The site on this VOC domain-containing protein posed a mixed chemical problem. Strands bearing aromatic and aliphatic side chains lay beside loops in which methionine, proline and leucine were interspersed with aspartates, so a binder had to cover nonpolar surface while leaving charges and backbone groups with partners or access to water. The binder was a nanobody (VHH). Every structure and every effect on binding described here was computed rather than measured.

Target sequence: MAVKPIPEGQHSITPYLGIEGAAKAIEFYKKAFNAVEMFRLEGPDGRVGHAELKIGDSSLMLADPCDMPDSLKATQSIKDPAVGLHLYVEDCDKTYAQAIAAGAKQVTELKDQFYGDRSGALKDPFGNVWFVSTHKEDLSVEEIRARAAKMFAGQ

Starting nanobody: EVQLVESGGGVVQPGRSLRLSCAASGFTISSYSMHWVRQAPGKGLEWIGNIQSDGDTKYNPSLKSLVTISRDDSTNTLYLQMNSLRAEDTAIYYCARRVIPASEGQYWGKGTLVTVSS

The predicted pose of the binder on its target:
């Protein structure tokens, strides 16, 4: 059997998160986003050396940070992280509420957005930002631009 | 199935030397950056150093004069030579390999305990 360069069930981009307390983060993602733990590699003293989760059709990788040069730092050690994770789900109202019940905090209210998604933002207990969305309208780029122009012109 | 098994730990008197081994299976040790890390009682992990696939070594500056990392490709084994051992060198010593050369994930051994005591 030929080795697939992009493994079955993977996509070209997969997020990799450094999280202090990755074992607790895995439990949070199971509760908040119905993550399925595909596997984990144990590290010293209860740390997670590597883990892969499945959320919907996508993979999420994470590990406890290590004290090695050039290692990815934990989100908790970064004052203003620049990356957010966009999660499309069938029912964002349900998932948004489920994530808050599991310990996430609201960053922006869940709303019907001008670009055709119902979306809101959460911060998980580890400092990562998640946009939880359900697509509602198939809009052309021109329709999105027209809506944006009207919205911002009323400022 | 990647495995790393450390050995050579035990009780040793201050001022003595000790060589630790890390037997690797499921991969070729010279294809990866291999690391030594230790954890003293009540402390966090402390990086000791690495040996890269090309044989280049890098060390924690605080330990540089006391340790040497080497490997034997014919036995697929990583070594840590420690000299002039002190009580503060009492720790669990781990070897580690990245899951993928550029990733943050690590394979870890279970560790070997070194106790420096008179």
């Amino acid at each position: 059997m030929a080795v697939k360069p992009i493994p079955e069930g993977q996509h070209s981009i997969t997020p990799y998160l450094g999280i202090e307390g990755a074992a607790k983060a895995i439990e949070f993602y199971k509760k908040a986003f119905n993550a399925v733990e595909m596997f984990r590699l144990e590290g010293p003293d209860g740390r997670v050396g590597h883990a892969e989760l499945k959320i919907g059709d996508s993979s999420l990788m994470l590990a406890d940070p290590c004290d090695m040069p050039d290692s990815l730092k934990a989100t908790q050690s970064i004052k203003d992280p620049a990356v957010g994770l966009h999660l499309y789900v069938e029912d964002c109202d349900k998932t948004y509420a489920q994530a808050i019940a599991a310990g996430a905090k609201q960053v922006t209210e869940l709303k019907d957005q001008f670009y055709g998604d119902r979306s809101g933002a959460l911060k998980d207990p580890f400092g990562n930002v998640w946009f939880v969305s359900t697509h509602k309208e198939d809009l052309s780029v021109e329709e999105i631009r027209a809506r944006a122009a009207k919205m911002f012109a009323g400022q | 199935e990647v495995q790393l098994v450390e050995s050579g730990g035990g009780v040793v008197q201050p001022g003595r030397s000790l060589r630790l081994s890390c037997a690797a299976s499921g991969f070729t040790i010279s294809s990866y950056s291999m690391h030594w890390v230790r954890q003293a009682p009540g402390k966090g992990l402390e990086w000791i150093g690495n040996i890269q696939s090309d044989g280049d070594t890098k060390y924690n500056p605080s330990l540089k004069s006391l340790v040497t990392i080497s490997r034997d490709d014919s036995t697929n084994t990583l070594y840590l030579q420690m000299n002039s051992l002190r009580a503060e060198d009492t720790a669990i010593y781990y070897c580690a390999r990245r899951v993928i050369p550029a990733s943050e994930g690590q394979y870890w051994g279970k560790g070997t305990l070194v106790t420096v005591s008179s």

Numbering ran sequentially along each chain and followed no antibody scheme. At the start, the binder's CDR3 loop met target Y16, L41, G49, H50 and much of the loop from C66 to L72. Binder H35 in CDR1 and framework residues L45, W47, Y94 and W108 together covered target G43, P44, R47 and D67 to P69.

With Q to E at position 106 of CDR3, the target was predicted to be engaged less well than by the starting design. Binder Q106 had formed a backbone-to-backbone hydrogen bond with target G49 and rested against C66 and M68. The variant could not be placed reliably. Glutamate has nearly the shape of glutamine, so the likely cost was a negative charge beside nonpolar side chains in an acidic loop.

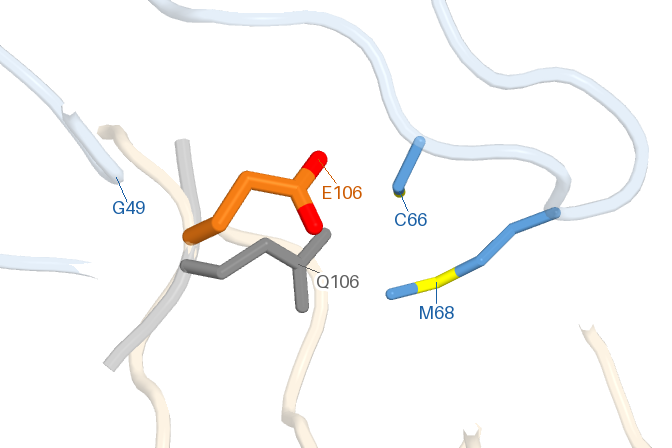
Q to E at position 106, with the old side chain in gray, the new one in orange and target G49, C66 and M68 in blue. Here and below, any dashes link polar atoms that lie close in one sampled model; the text goes by what most predictions agree on, which may be fewer bonds.

The next variant combined D to T at position 56, R to G at 98, E to N at 104 and G to F at 105. Of the two designs, the starting one was the better predicted binder. Binder D56, in CDR2, had no lasting contact, but R98, E104 and the G105 backbone had hydrogen-bonded to target P69, L72 and Y16, respectively. No dependable pose emerged, and the loss could not be assigned to one change.

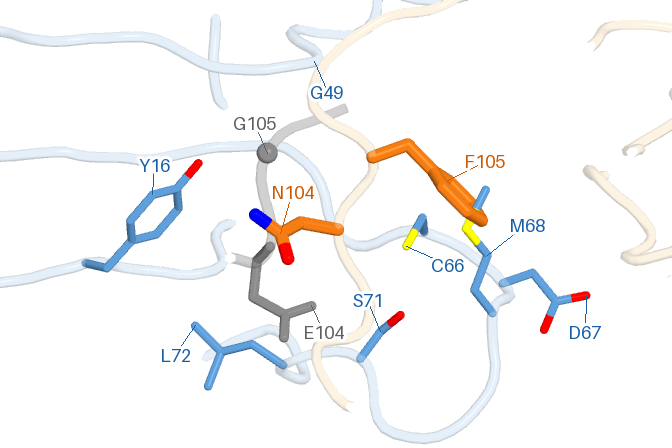
E to N at position 104 and G to F at 105, laid onto the earlier pose near target Y16, M68, S71 and L72.

A variant with R to S at position 98, I to R at 100, G to F at 105 and Q to Y at 106 behaved in the model as a weaker binder. Its placement was also uncertain. Like the preceding variant, this one removed binder R98 and put a large ring in place of a flexible glycine, either of which may have disturbed CDR3.

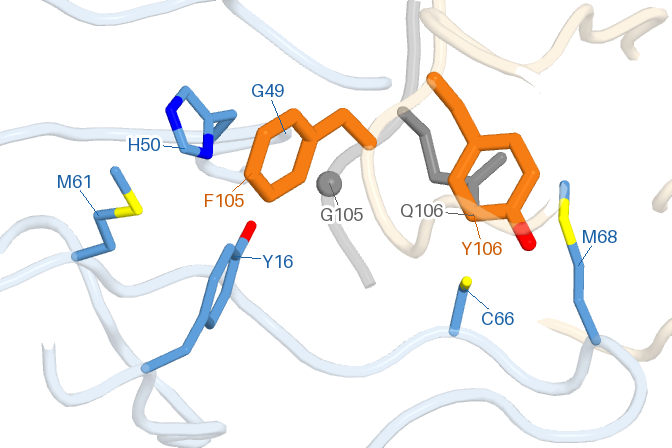
Q to Y at position 106 and G to F at 105, with target Y16, G49, H50 and M68.

Under E to S at position 104, predicted binding was better, and the change was kept. Glutamate had lain against target Y16, S71 and L72 and bonded to the L72 backbone, whereas serine only touched L72. Elsewhere, binder Q39 gained a hydrogen bond to target D45, and binder R98 gained one to target S71. Removing a long, charged side chain may have let the surrounding interface settle.

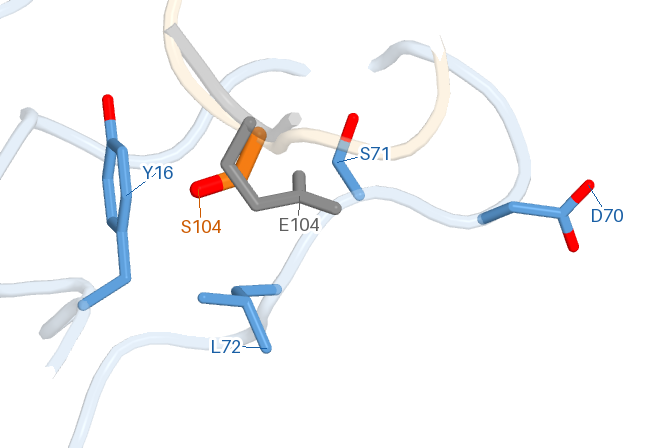
E to S at position 104, with target Y16, D70, S71 and L72.

Together, H to M at position 35, A to Y at 102, Q to I at 106 and Y to M at 107 gave a predicted gain in affinity, and all four were carried forward. Binder Y102 reached target D70, where alanine had made no steady contact. Binder I106 kept the backbone bond to target G49 and touched both C66 and M68, whereas glutamine had by then touched only M68 of that nonpolar pair. Binder M35 stayed on target M68, M107 gave up the contact with target L41, and binder K58 formed a salt bridge with target D70. The individual contributions were not separated.

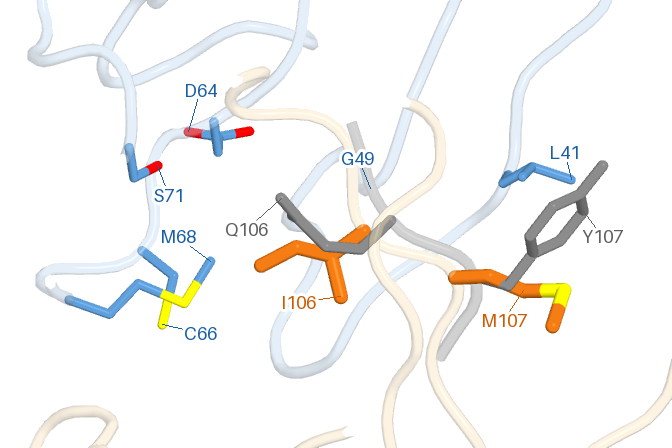
Q to I at position 106 and Y to M at 107, with target L41, G49, C66 and M68.

When the binder was modified by S to W at position 104, its predicted affinity fell sharply. In the best design so far, serine touched target L72 and hydrogen-bonded to its backbone. The tryptophan variant had no trustworthy pose, which suggested that the indole was too large for this space.

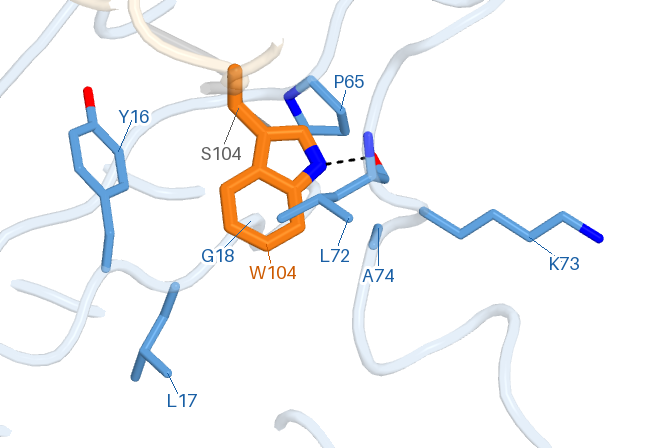
S to W at position 104, with target Y16, G18, P65 and L72.

With Y to N at position 102, the target was predicted to be engaged about as well as by the best design so far, which was retained. Asparagine lost the tyrosine's contact with target D70, so that contact apparently contributed little in this background.

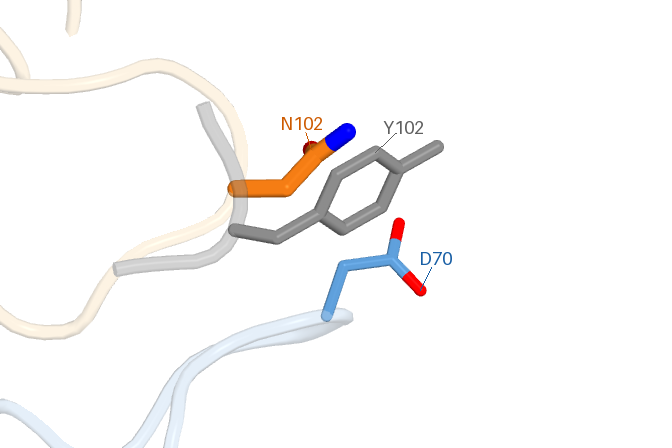
Y to N at position 102, with target D70.

Between the best design so far and a variant with M to H at position 35 and S to P at 104, the variant was by far the better predicted binder, and it took over. Proline gave up the hydrogen bond to target L72 but nestled among Y16, G18, P65 and L72. Its compact ring plausibly suited this largely nonpolar recess while stiffening CDR3. The restored binder H35 touched target P69 as well as M68, and framework V37, Q39 and L45 gained contacts with target M68, D45 and C66, respectively. Either change could have contributed.

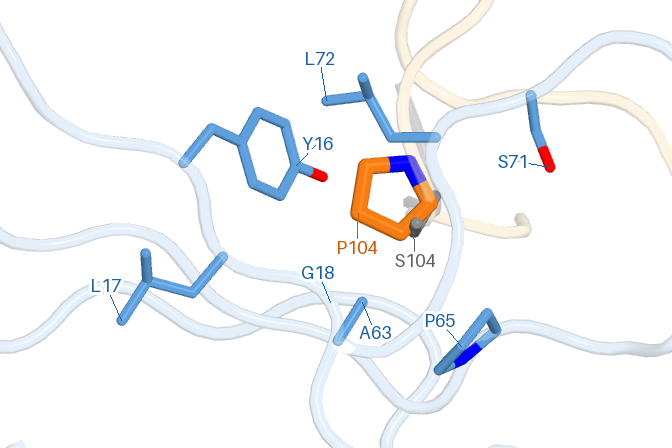
S to P at position 104, with target Y16, G18, P65 and L72.

The variant with P to S at position 104 and I to Y at 106 behaved as a much poorer binder in the model. Serine recovered the bond to the target L72 backbone but lost the proline's packing. Tyrosine kept the backbone bond to target G49 and the contact with M68, but left C66. The recovered hydrogen bond seemingly did not repay the nonpolar contact lost at the two positions.

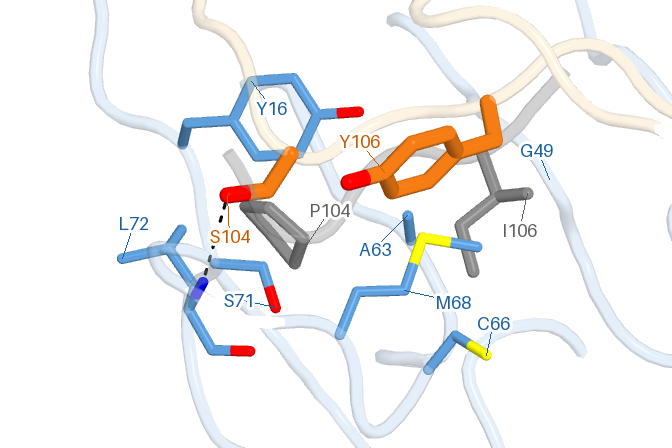
P to S at position 104 and I to Y at 106, with target Y16, G49, C66, M68 and L72.

Under H to W at position 35, S to T at 103, P to D at 104 and I to L at 106, computed binding was far worse. Aspartate hydrogen-bonded to target S71 and L72 but left Y16, G18 and P65. Binder W35 lost target P69 and L106 lost target M68, while T103 stayed on target Y16. Trading packing for a charged group was a plausible cause, though not an isolated one.

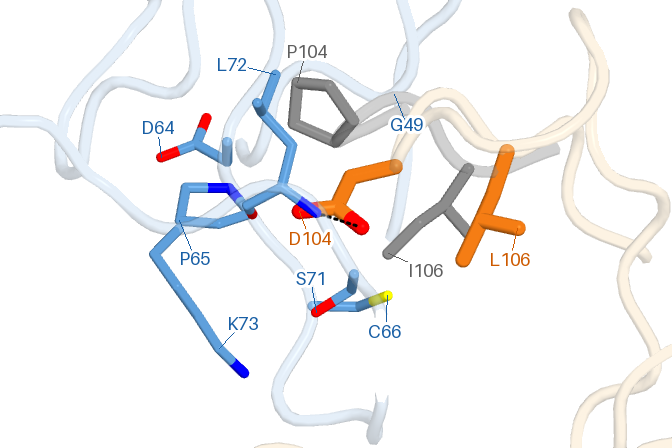
P to D at position 104 and I to L at 106, with target G49, C66, S71 and L72.

Y to T at position 102 with S to Q at 103 amounted to a large predicted loss in affinity. In the best design so far, binder Y102 now lay along target D70, S71 and L72, with a backbone-to-backbone bond to L72, and threonine kept none of this. Glutamine only grazed target Y16 and M61, whereas serine had sat against Y16. Position 102 may have mattered more once proline occupied 104, although the change at 103 confounded the comparison.

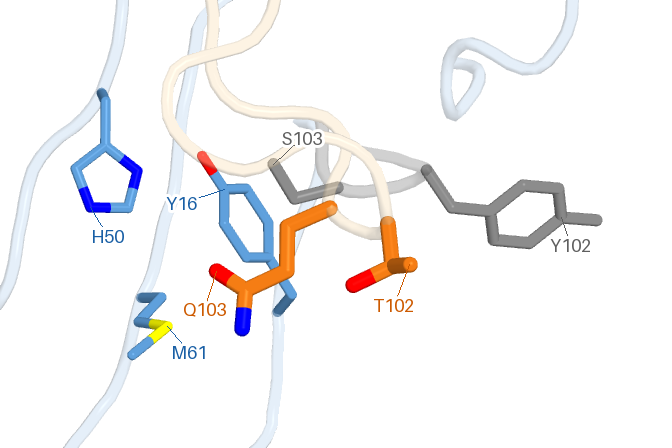
Y to T at position 102 and S to Q at 103, with the old binder laid onto the new pose near target Y16, H50 and M61.

When P to I at position 104 was the only change, predicted affinity dropped steeply. Isoleucine still met target G18, P65 and L72 and exchanged Y16 for A63, while binder Q39 lost its packing against target D45. These modest differences did not readily explain so large a loss, which hinted that proline's backbone constraint mattered beyond its nonpolar character.

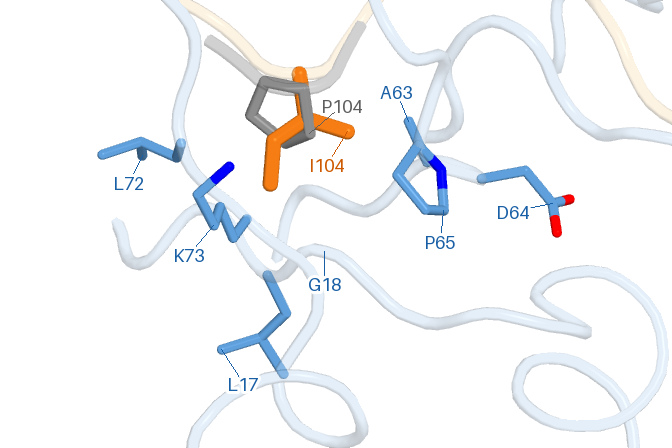
P to I at position 104, with target G18, A63, P65 and L72.

With I to P at position 100, Y to R at 102, S to R at 103 and I to L at 106, modelled engagement was far worse than for the best design so far. Binder R102 left target D70 to L72 and merely brushed M61. Neither P100 nor R103 held a contact with target Y16, and L106 lost target C66. Despite the acidic target loop, neither arginine found a salt bridge.

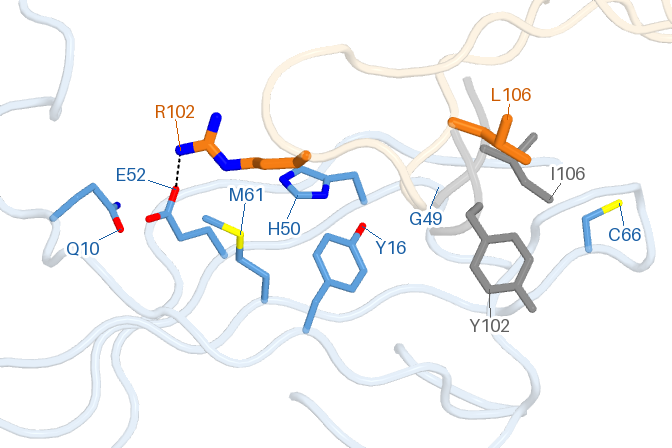
I to L at position 106 and Y to R at 102, with target Y16, G49, M61 and C66.

Of the best design so far and the variant with R to Y at position 98, neither was the clearly better predicted binder, and arginine stayed. Both side chains lay against target M68 and S71. Tyrosine replaced the hydrogen bonds to target S71 and the M68 backbone with one to the P69 backbone, so a positive charge appeared dispensable here.

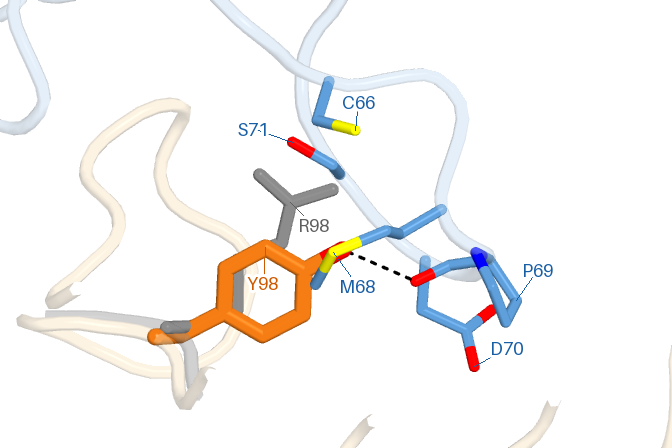
R to Y at position 98, with target M68, P69 and S71.

The variant with Y to F at position 102 and P to M at 104 was modelled as a severely compromised binder. Phenylalanine left target D70 to L72 and only skimmed Y16. Methionine lay against target S71 and L72 but missed Y16, G18 and P65, and binder S103 also lost target Y16. A flexible side chain in place of proline may have unseated this stretch of CDR3, although the missing tyrosine hydroxyl could also have contributed.

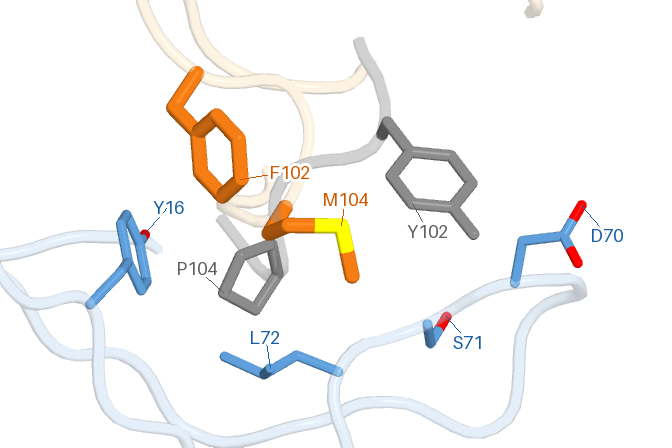
P to M at position 104 and Y to F at 102, with the old binder laid onto the new pose near target Y16, D70, S71 and L72.

Under R to T at position 98 and Y to W at 102, predicted binding was worse. Threonine hydrogen-bonded to target D70 and touched S71 but no longer reached M68. Tryptophan shifted to target P69 and D70, moving the backbone bond from L72 to D70. Less coverage of the nonpolar target residues M68 and L72 may have outweighed the new contacts.

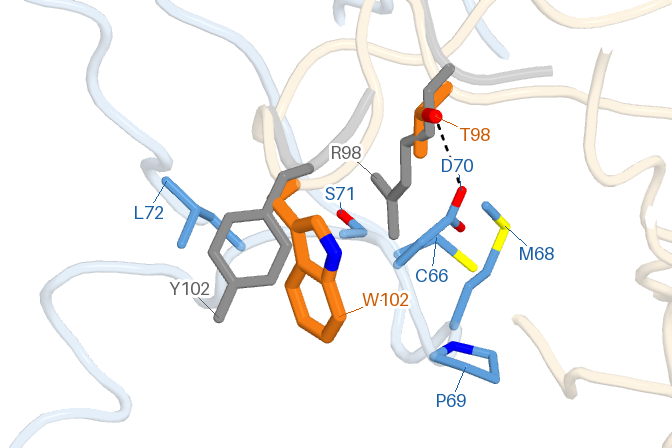
R to T at position 98 and Y to W at 102, with target M68, P69, D70, S71 and L72.

P to N at position 104 amounted to a large loss in computed affinity. Asparagine stayed against target Y16 and L72 and bonded to the L72 backbone, but left G18 and P65. Binder V37, Q39 and L45 also lost contacts. An added hydrogen bond apparently could not replace the fit and rigidity of proline.

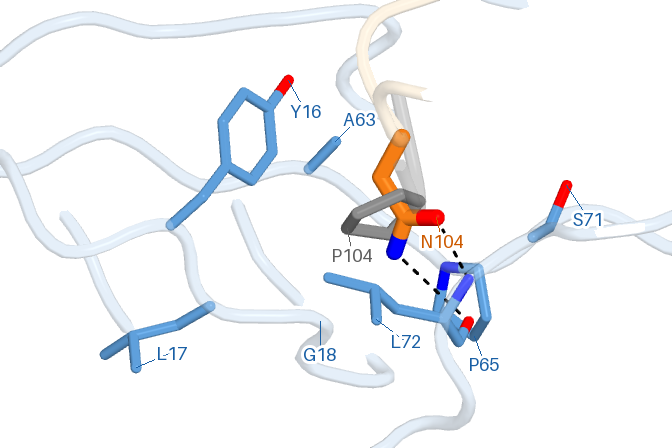
P to N at position 104, with target Y16, G18, P65 and L72.

The best design overall carried A to Y at position 102, E to P at 104, Q to I at 106 and Y to M at 107. It had a confidently modelled interface and was predicted to bind far better than the start.

Final nanobody: EVQLVESGGGVVQPGRSLRLSCAASGFTISSYSMHWVRQAPGKGLEWIGNIQSDGDTKYNPSLKSLVTISRDDSTNTLYLQMNSLRAEDTAIYYCARRVIPYSPGIMWGKGTLVTVSS

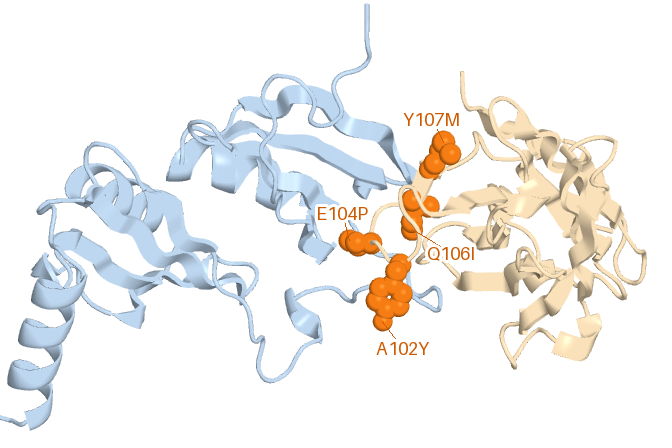
The whole final complex, with the target in pale blue, the binder in pale orange and the side chains that differ from the start as orange spheres.

The predictions most clearly favored proline at binder position 104, set among target Y16, G18, P65 and L72. Less directly, they favored isoleucine at 106, spanning target C66 and M68 with its backbone bonded to G49, tyrosine at 102 along target D70 to L72, and a small residue at 103 against target Y16. Position 98 accepted arginine or tyrosine, both long enough to cover target M68 and hydrogen-bond to its loop. Binder H35 and the largely nonpolar framework face completed the interface around target P44, C66, M68 and P69. The predictions disfavored bulky, charged or more flexible residues at 104, a negative charge at 106 and, in combined changes, phenylalanine at 105 or long polar side chains at 103. In general, they favored close nonpolar fit over hydrogen bonds gained at its expense.